# Recognition of a Thermotoga sigma-70 region 2 domain by a minibinder

A lone cysteine, flanked by tyrosines, lies in the binding site of this target, an RNA polymerase sigma-70 region 2 domain-containing protein from an unclassified Thermotoga. A 71-residue minibinder was modelled against it. All structures and binding effects described here were predicted by computer, and none was measured in a laboratory.

Target sequence: MKSRTERNELFMKYIPLMRSTASRFWKKYKKKIMSYEDLYQTICYLFLYAYELWDPERGKFGPHLKNVLEYKLKAMMKGEKAPRSKEYPFSFLKPKYTLKEEVG

Starting binder sequence: MTFKEILDPIKEIASIFLKASKGNPKDAKILKIILKNNIERVKRHSDLISDKEAKEAIKFFKELLKEVEKQ

The predicted pose of the binder on its target:
Amino acid sequence: MKSRTERNELFMKYIPLMRSTASRFWKKYKKKIMSYEDLYQTICYLFLYAYELWDPERGKFGPHLKNVLEYKLKAMMKGEKAPRSKEYPFSFLKPKYTLKEEVG
Amino acid sequence: MTFKEILDPIKEIASIFLKASKGNPKDAKILKIILKNNIERVKRHSDLISDKEAKEAIKFFKELLKEVEKQ
């Protein structure tokens, strides 16, 4: 039973997790990241992505969100051509850590 | 996902975050910076969407910036 009202309530509920995730990734990957605020916006985008993928019948949203944030952010940090990175014009990574080294 | 396709989620995030920032100075400060950055990114990439869509997006983010500054 998914709705915009429920999504927005879950967003408010999980702000502490999103802040904690932002702080951890900022501390670890600061040299690659454009700004803290760009990282935070990407995490909020990943929240929307997680909510769209979430199946309430398979589990609770909290653990699902936590897993999506960790997995997607780590993939983006590794530069493993996270499927959406070159299609995401609001990237939080500095240009030299994007697809620049990819041979076309 | 194109620039056009990503703008709707980004606008939606800004709207949700505006409500979440109410009474929270740290979140309000973060949101102000996000909104300013989004305006600049729309201007920088304005050739990827129509002039109308660019103007509408910039207006939308500027209106939210006004709202968060009233808090």

The binder's first helix lay across the target's Phe11, Cys44, Tyr45 and Leu48. Its second helix faced the target's Glu37, Asp38 and Gln41, and both reached a target loop bearing Phe90. Each design was made from and compared with the working design, the best up to that point.

## 1. I13L

As a result of I13L, much predicted affinity was lost. The binder's Ile13 had rested on the target's Cys44, Tyr45 and Leu48. Leucine kept Leu48 but traded the others for Phe11, and the binder's Met1 and Pro9 also left Tyr45. Since the two side chains are isomers, the position of the branch probably mattered.

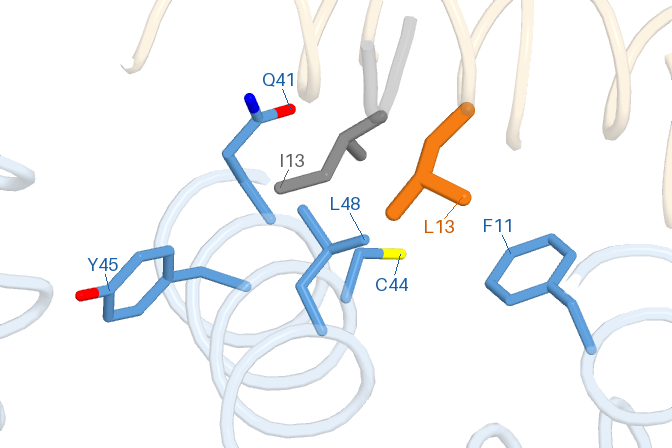
I13L beside target Phe11, Cys44, Tyr45 and Leu48, with the old side chain gray, the new one orange and target residues blue. These views use one predicted model apiece and draw its polar contacts as dashes; the discussion ignores those that don't recur across predictions.

## 2. N38Q

The N38Q form was predicted to grip the target far less tightly. The binder's Asn38, on the second helix, had hydrogen-bonded to the target's Gln41 and touched its Phe90. Glutamine kept the bond but lost Phe90, and the first helix's contacts rearranged. The extra methylene may have been too much for a closely fitted spot.

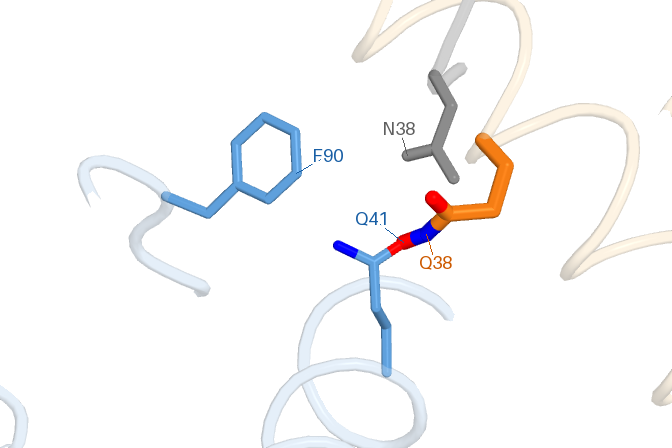
N38Q with target Gln41 and Phe90.

## 3. R41S

For R41S, the prediction was that binding went down. The binder's Arg41 had formed a salt bridge with the target's Asp38 and hydrogen bonds to the backbone of its Phe90 and Ser91. Serine only leaned on Phe90, and the binder shifted position, suggesting that the long, charged side chain had served as an anchor.

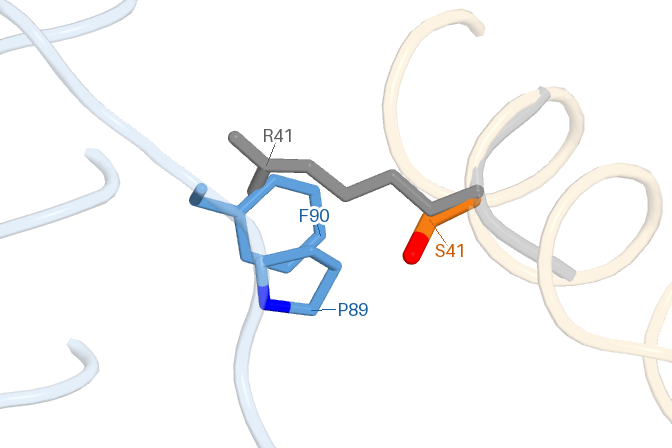
R41S near target Pro89 and Phe90, with the old binder superimposed on the new pose.

## 4. I6K and I16L

With I6K and I16L together, predicted affinity was gained. On the first helix, Ile6 had touched the target's Tyr45, Tyr88 and Phe90, whereas lysine retained only Phe90. Leu16 met the target's Asn8 and Phe11, as isoleucine had. These contacts did not explain the gain, and neither change could be credited alone. Both were carried into the working design.

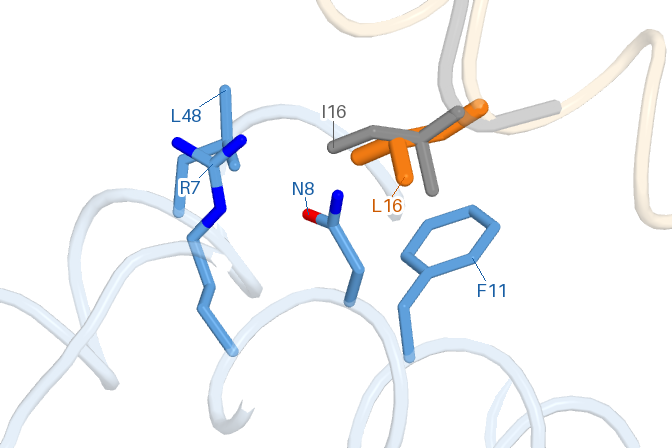
I16L among target Arg7, Asn8, Phe11 and Leu48.

## 5. L16Y

The L16Y form held the target much less tightly in the model. Tyrosine preserved leucine's contacts with the target's Asn8 and Phe11 and added a hydrogen bond to its Arg7, while the binder's Glu12 stopped packing against that arginine. The ring was perhaps too bulky for the new bond to compensate.

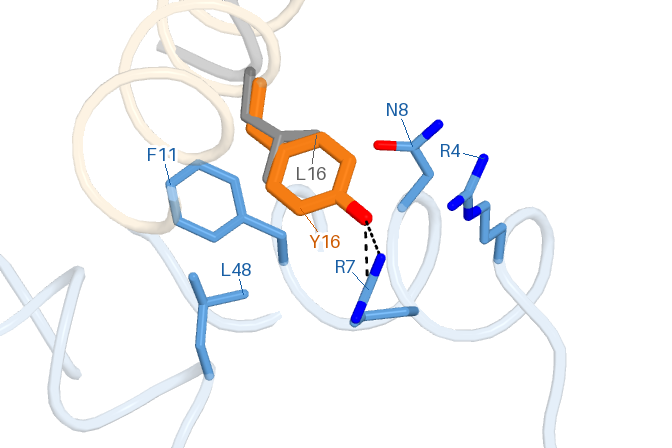
L16Y with target Arg4, Arg7, Asn8, Phe11 and Leu48.

## 6. L7V

Computed binding fell with L7V. The binder's Leu7 had only grazed the target's Phe90; valine settled against it, while the binder's Lys6 lost touch with the ring. That exchange gave no clear reason for the decline.

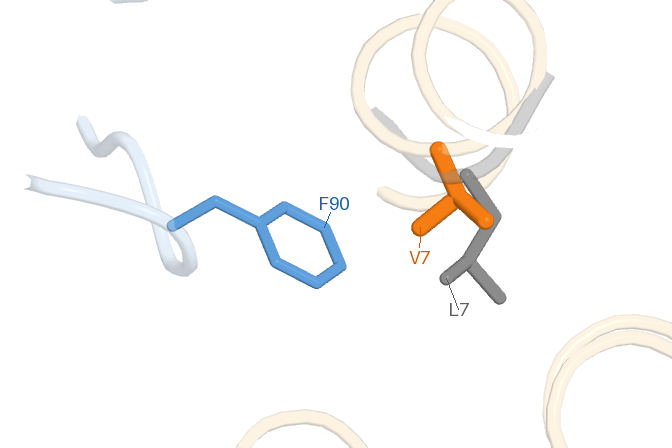
L7V next to target Phe90.

## 7. F17L

F17L brought a gain in predicted affinity. The binder's Phe17 had contacted only the target's Tyr40, but leucine reached Phe11 and Cys44 as well. A smaller, more flexible hydrophobic side chain apparently fitted between these residues better than a rigid ring. Leu17 joined Lys6 and Leu16 in the working design.

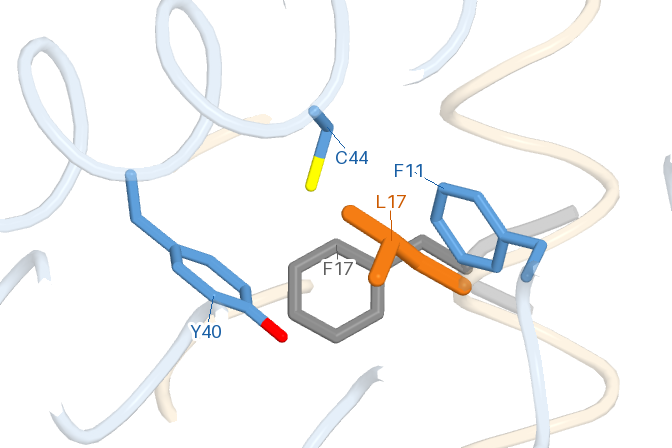
F17L amid target Phe11, Tyr40 and Cys44.

## 8. L17Y and R41K

The form carrying L17Y and R41K was expected to grip less tightly. Tyr17 kept the target's Phe11 and Tyr40 but lost Cys44, consistent with a ring fitting poorly there. Lys41 preserved the salt bridge to the target's Asp38 and touched Phe90, but lacked the hydrogen bond that arginine had been making to the Pro89 backbone. Either change could have been responsible.

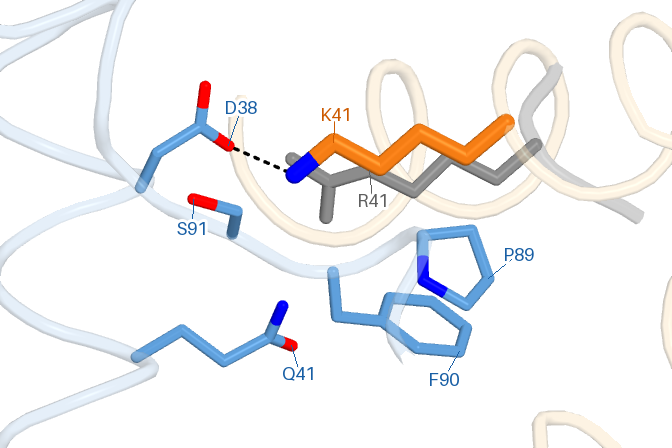
R41K with target Asp38, Gln41, Pro89, Phe90 and Ser91.

## 9. K6R and P9K

For K6R with P9K, predicted binding was essentially flat. Arg6 exchanged lysine's contact with the target's Tyr88 for Tyr45 and Phe90. Lys9 stayed on the target's Tyr45, like proline, and added Leu48 and a salt bridge to Glu52. Exposed salt bridges compete with water, which may explain the lack of benefit. Neither change was kept.

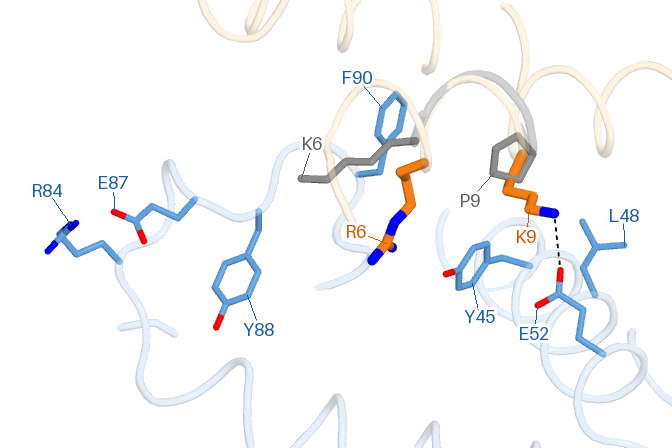
K6R and P9K near target Tyr45, Leu48, Glu52, Tyr88 and Phe90.

## 10. I13V and I34N

After I13V and I34N, computed affinity stayed about where it was. Valine, branched at the beta carbon like isoleucine, retained the target's Cys44, Tyr45 and Leu48. On the second helix, Asn34 kept isoleucine's contacts with the target's Glu37 and Gln41 and added a hydrogen bond to the Glu37 backbone. The pair was tolerated, probably because the packing survived, but was not adopted.

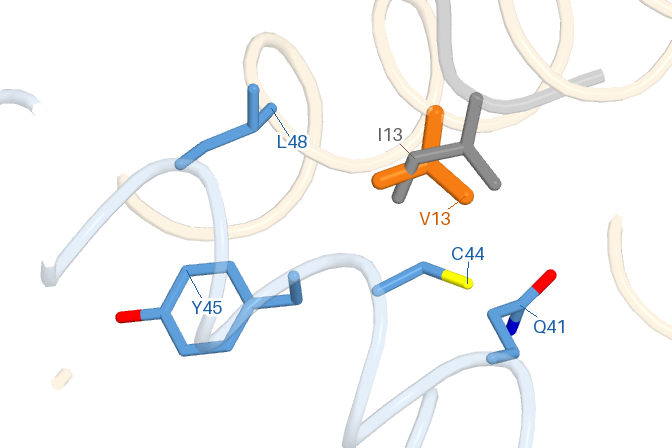
I13V against target Gln41, Cys44, Tyr45 and Leu48.

## 11. I13W

The I13W form had a far weaker predicted grip. Tryptophan kept the target's Cys44 and Leu48 but exchanged Tyr45 for Gln41, and the binder's Arg41 lost its backbone hydrogen bond. Both leucine and tryptophan had thus given up Tyr45, suggesting that this position needed a compact, beta-branched shape.

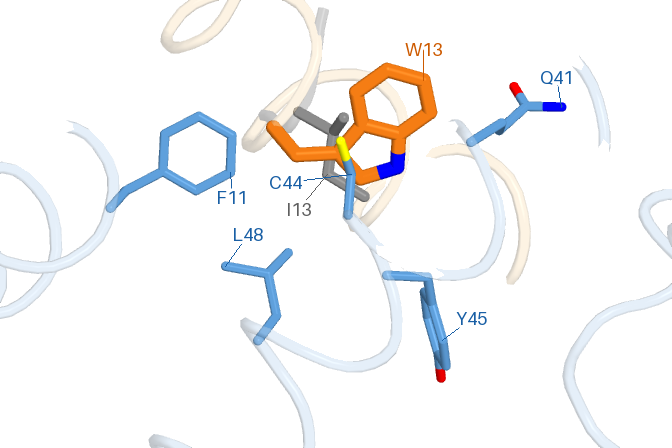
I13W among target Phe11, Gln41, Cys44, Tyr45 and Leu48.

## 12. L16V

Modelled binding went down with L16V. In the working design, Leu16 spanned the target's Asn8, Phe11 and Met12. Valine reached only Phe11, and the binder's neighbouring Leu17 lost the target's Tyr40. Valine seemed too short where tyrosine had seemed too large.

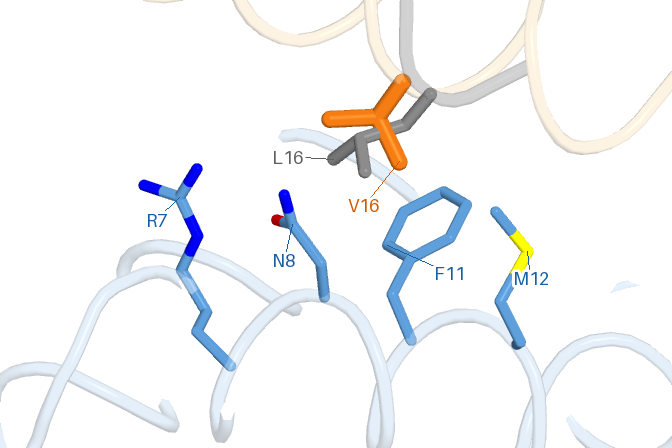
L16V with target Arg7, Asn8, Phe11 and Met12.

## 13. L7V and N37H

With L7V and N37H, little predicted affinity was gained or lost. Val7 again touched the target's Phe90, where leucine now had no steady contact. On the second helix, Asn37 had just brushed the target's Ser35 and Asp38, whereas histidine hydrogen-bonded to Asp38. That bond may have offset a cost from valine, although the working design had changed since L7V was tried alone. The pair was set aside.

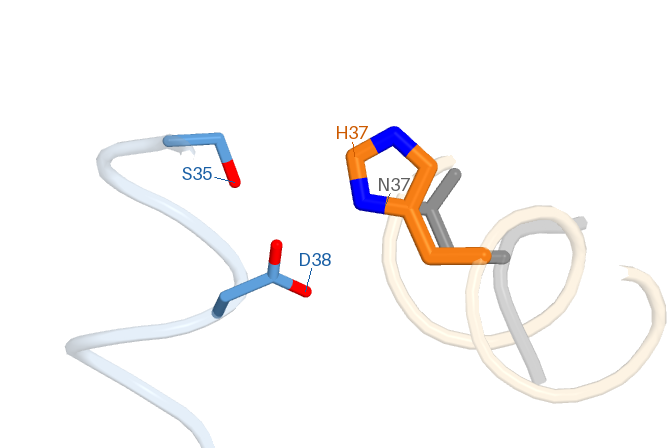
N37H beside target Ser35 and Asp38.

## 14. K6W

The K6W form was predicted to grip about as tightly as the working design. Tryptophan lay against the target's Phe90 in place of lysine's contact with Tyr88. Such different side chains faring alike suggested a permissive position, and lysine was retained.

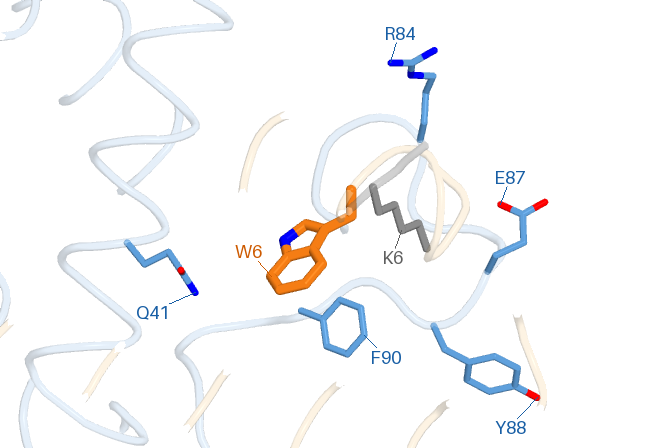
K6W near target Gln41, Arg84, Glu87, Tyr88 and Phe90.

## 15. K26E

Computed binding stayed roughly level with K26E. The binder's Lys26, on the second helix, had no lasting target contact, and glutamate only skimmed the target's Arg19. The charges were complementary, but no salt bridge formed, and the change was not kept.

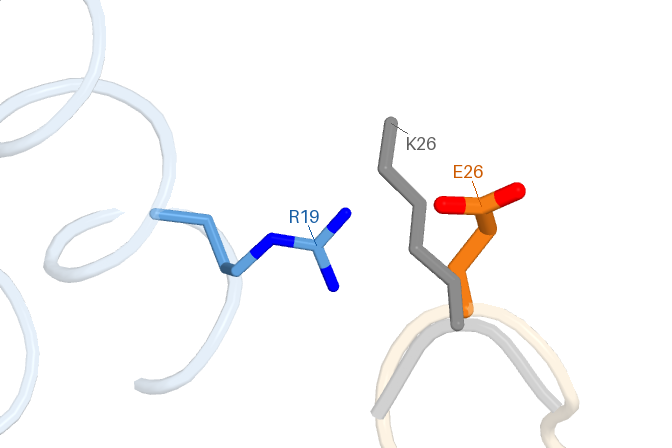
K26E and target Arg19.

## 16. F3L and L17R

As a result of F3L and L17R, predicted affinity was lost. Phe3 no longer had a steady contact, and leucine there scarcely reached the target's Pro89. Arg17 touched the target's Phe11, Tyr40 and Cys44, as leucine had, while the binder's Ile13 slipped off the target's Tyr45. Placing a charge in this hydrophobic patch was a plausible cause, though F3L could not be excluded.

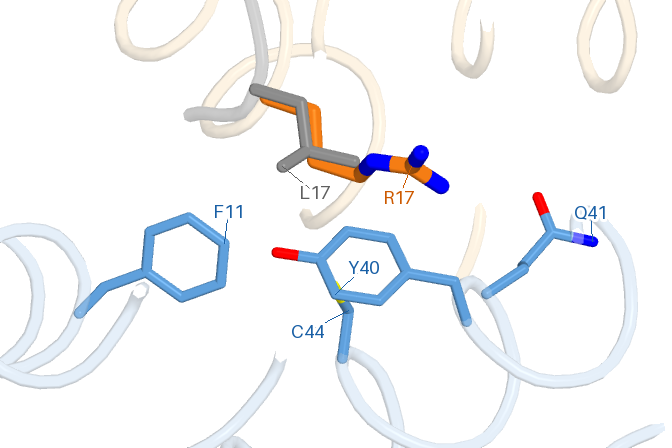
L17R among target Phe11, Tyr40, Gln41 and Cys44.

## 17. I33V

The I33V form gripped about as tightly in the model. On the second helix, isoleucine and valine both rested against the target's Glu37, so the missing methyl group apparently contributed little. The working design stayed as it was.

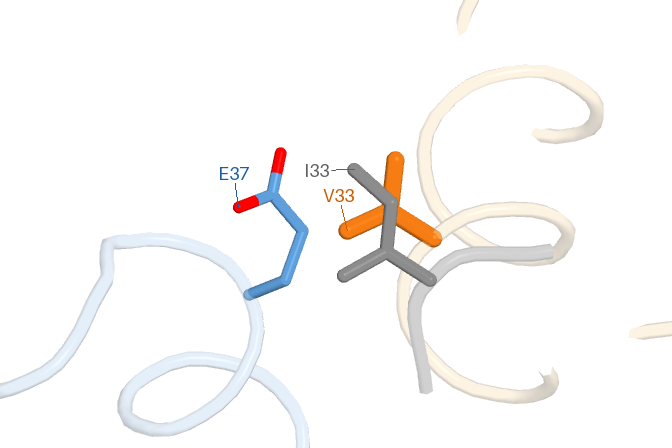
I33V against target Glu37.

## The resulting design and what the target favored

The best design overall was design 7, carrying I6K, I16L and F17L. It was predicted to bind far better than the starting binder, with a confidently modelled interface.

Final binder sequence: MTFKEKLDPIKEIASLLLKASKGNPKDAKILKIILKNNIERVKRHSDLISDKEAKEAIKFFKELLKEVEKQ

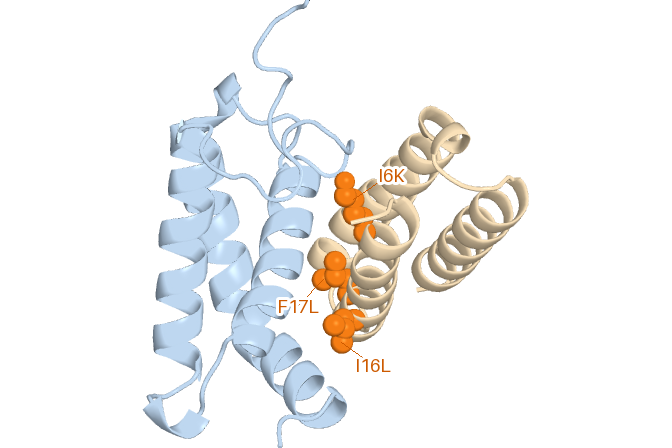
The whole final complex, with the target pale blue, the binder pale orange and the side chains that differ from the start as orange spheres.

The predictions favored closely sized aliphatic side chains on the first helix. Binder position 13 preferred a beta-branched residue against the target's Cys44, Tyr45 and Leu48: isoleucine, or possibly valine. Leucine suited position 16, across the target's Asn8, Phe11 and Met12, and position 17, between its Phe11, Tyr40 and Cys44.

On the second helix, they favored a short amide, Asn38, at the target's Gln41, and Arg41 linking the target's Asp38 to its loop backbone. Salt bridges from the binder's Glu12 to the target's Arg4 and Arg7, and from its Asp27 to the target's Arg19, were also present but went untested. Binder positions 6, 26 and 33 tolerated the single changes tried.

The predictions argued against leucine or tryptophan at binder position 13, tyrosine or valine at 16, phenylalanine at 17, glutamine at 38, serine at 41 and, on its own, valine at 7. Tyrosine or arginine at 17 and lysine at 41 were suspect, though tried only in pairs. Throughout, fit around the target's Phe11, Cys44 and Tyr45 appeared to matter more than added polar contacts.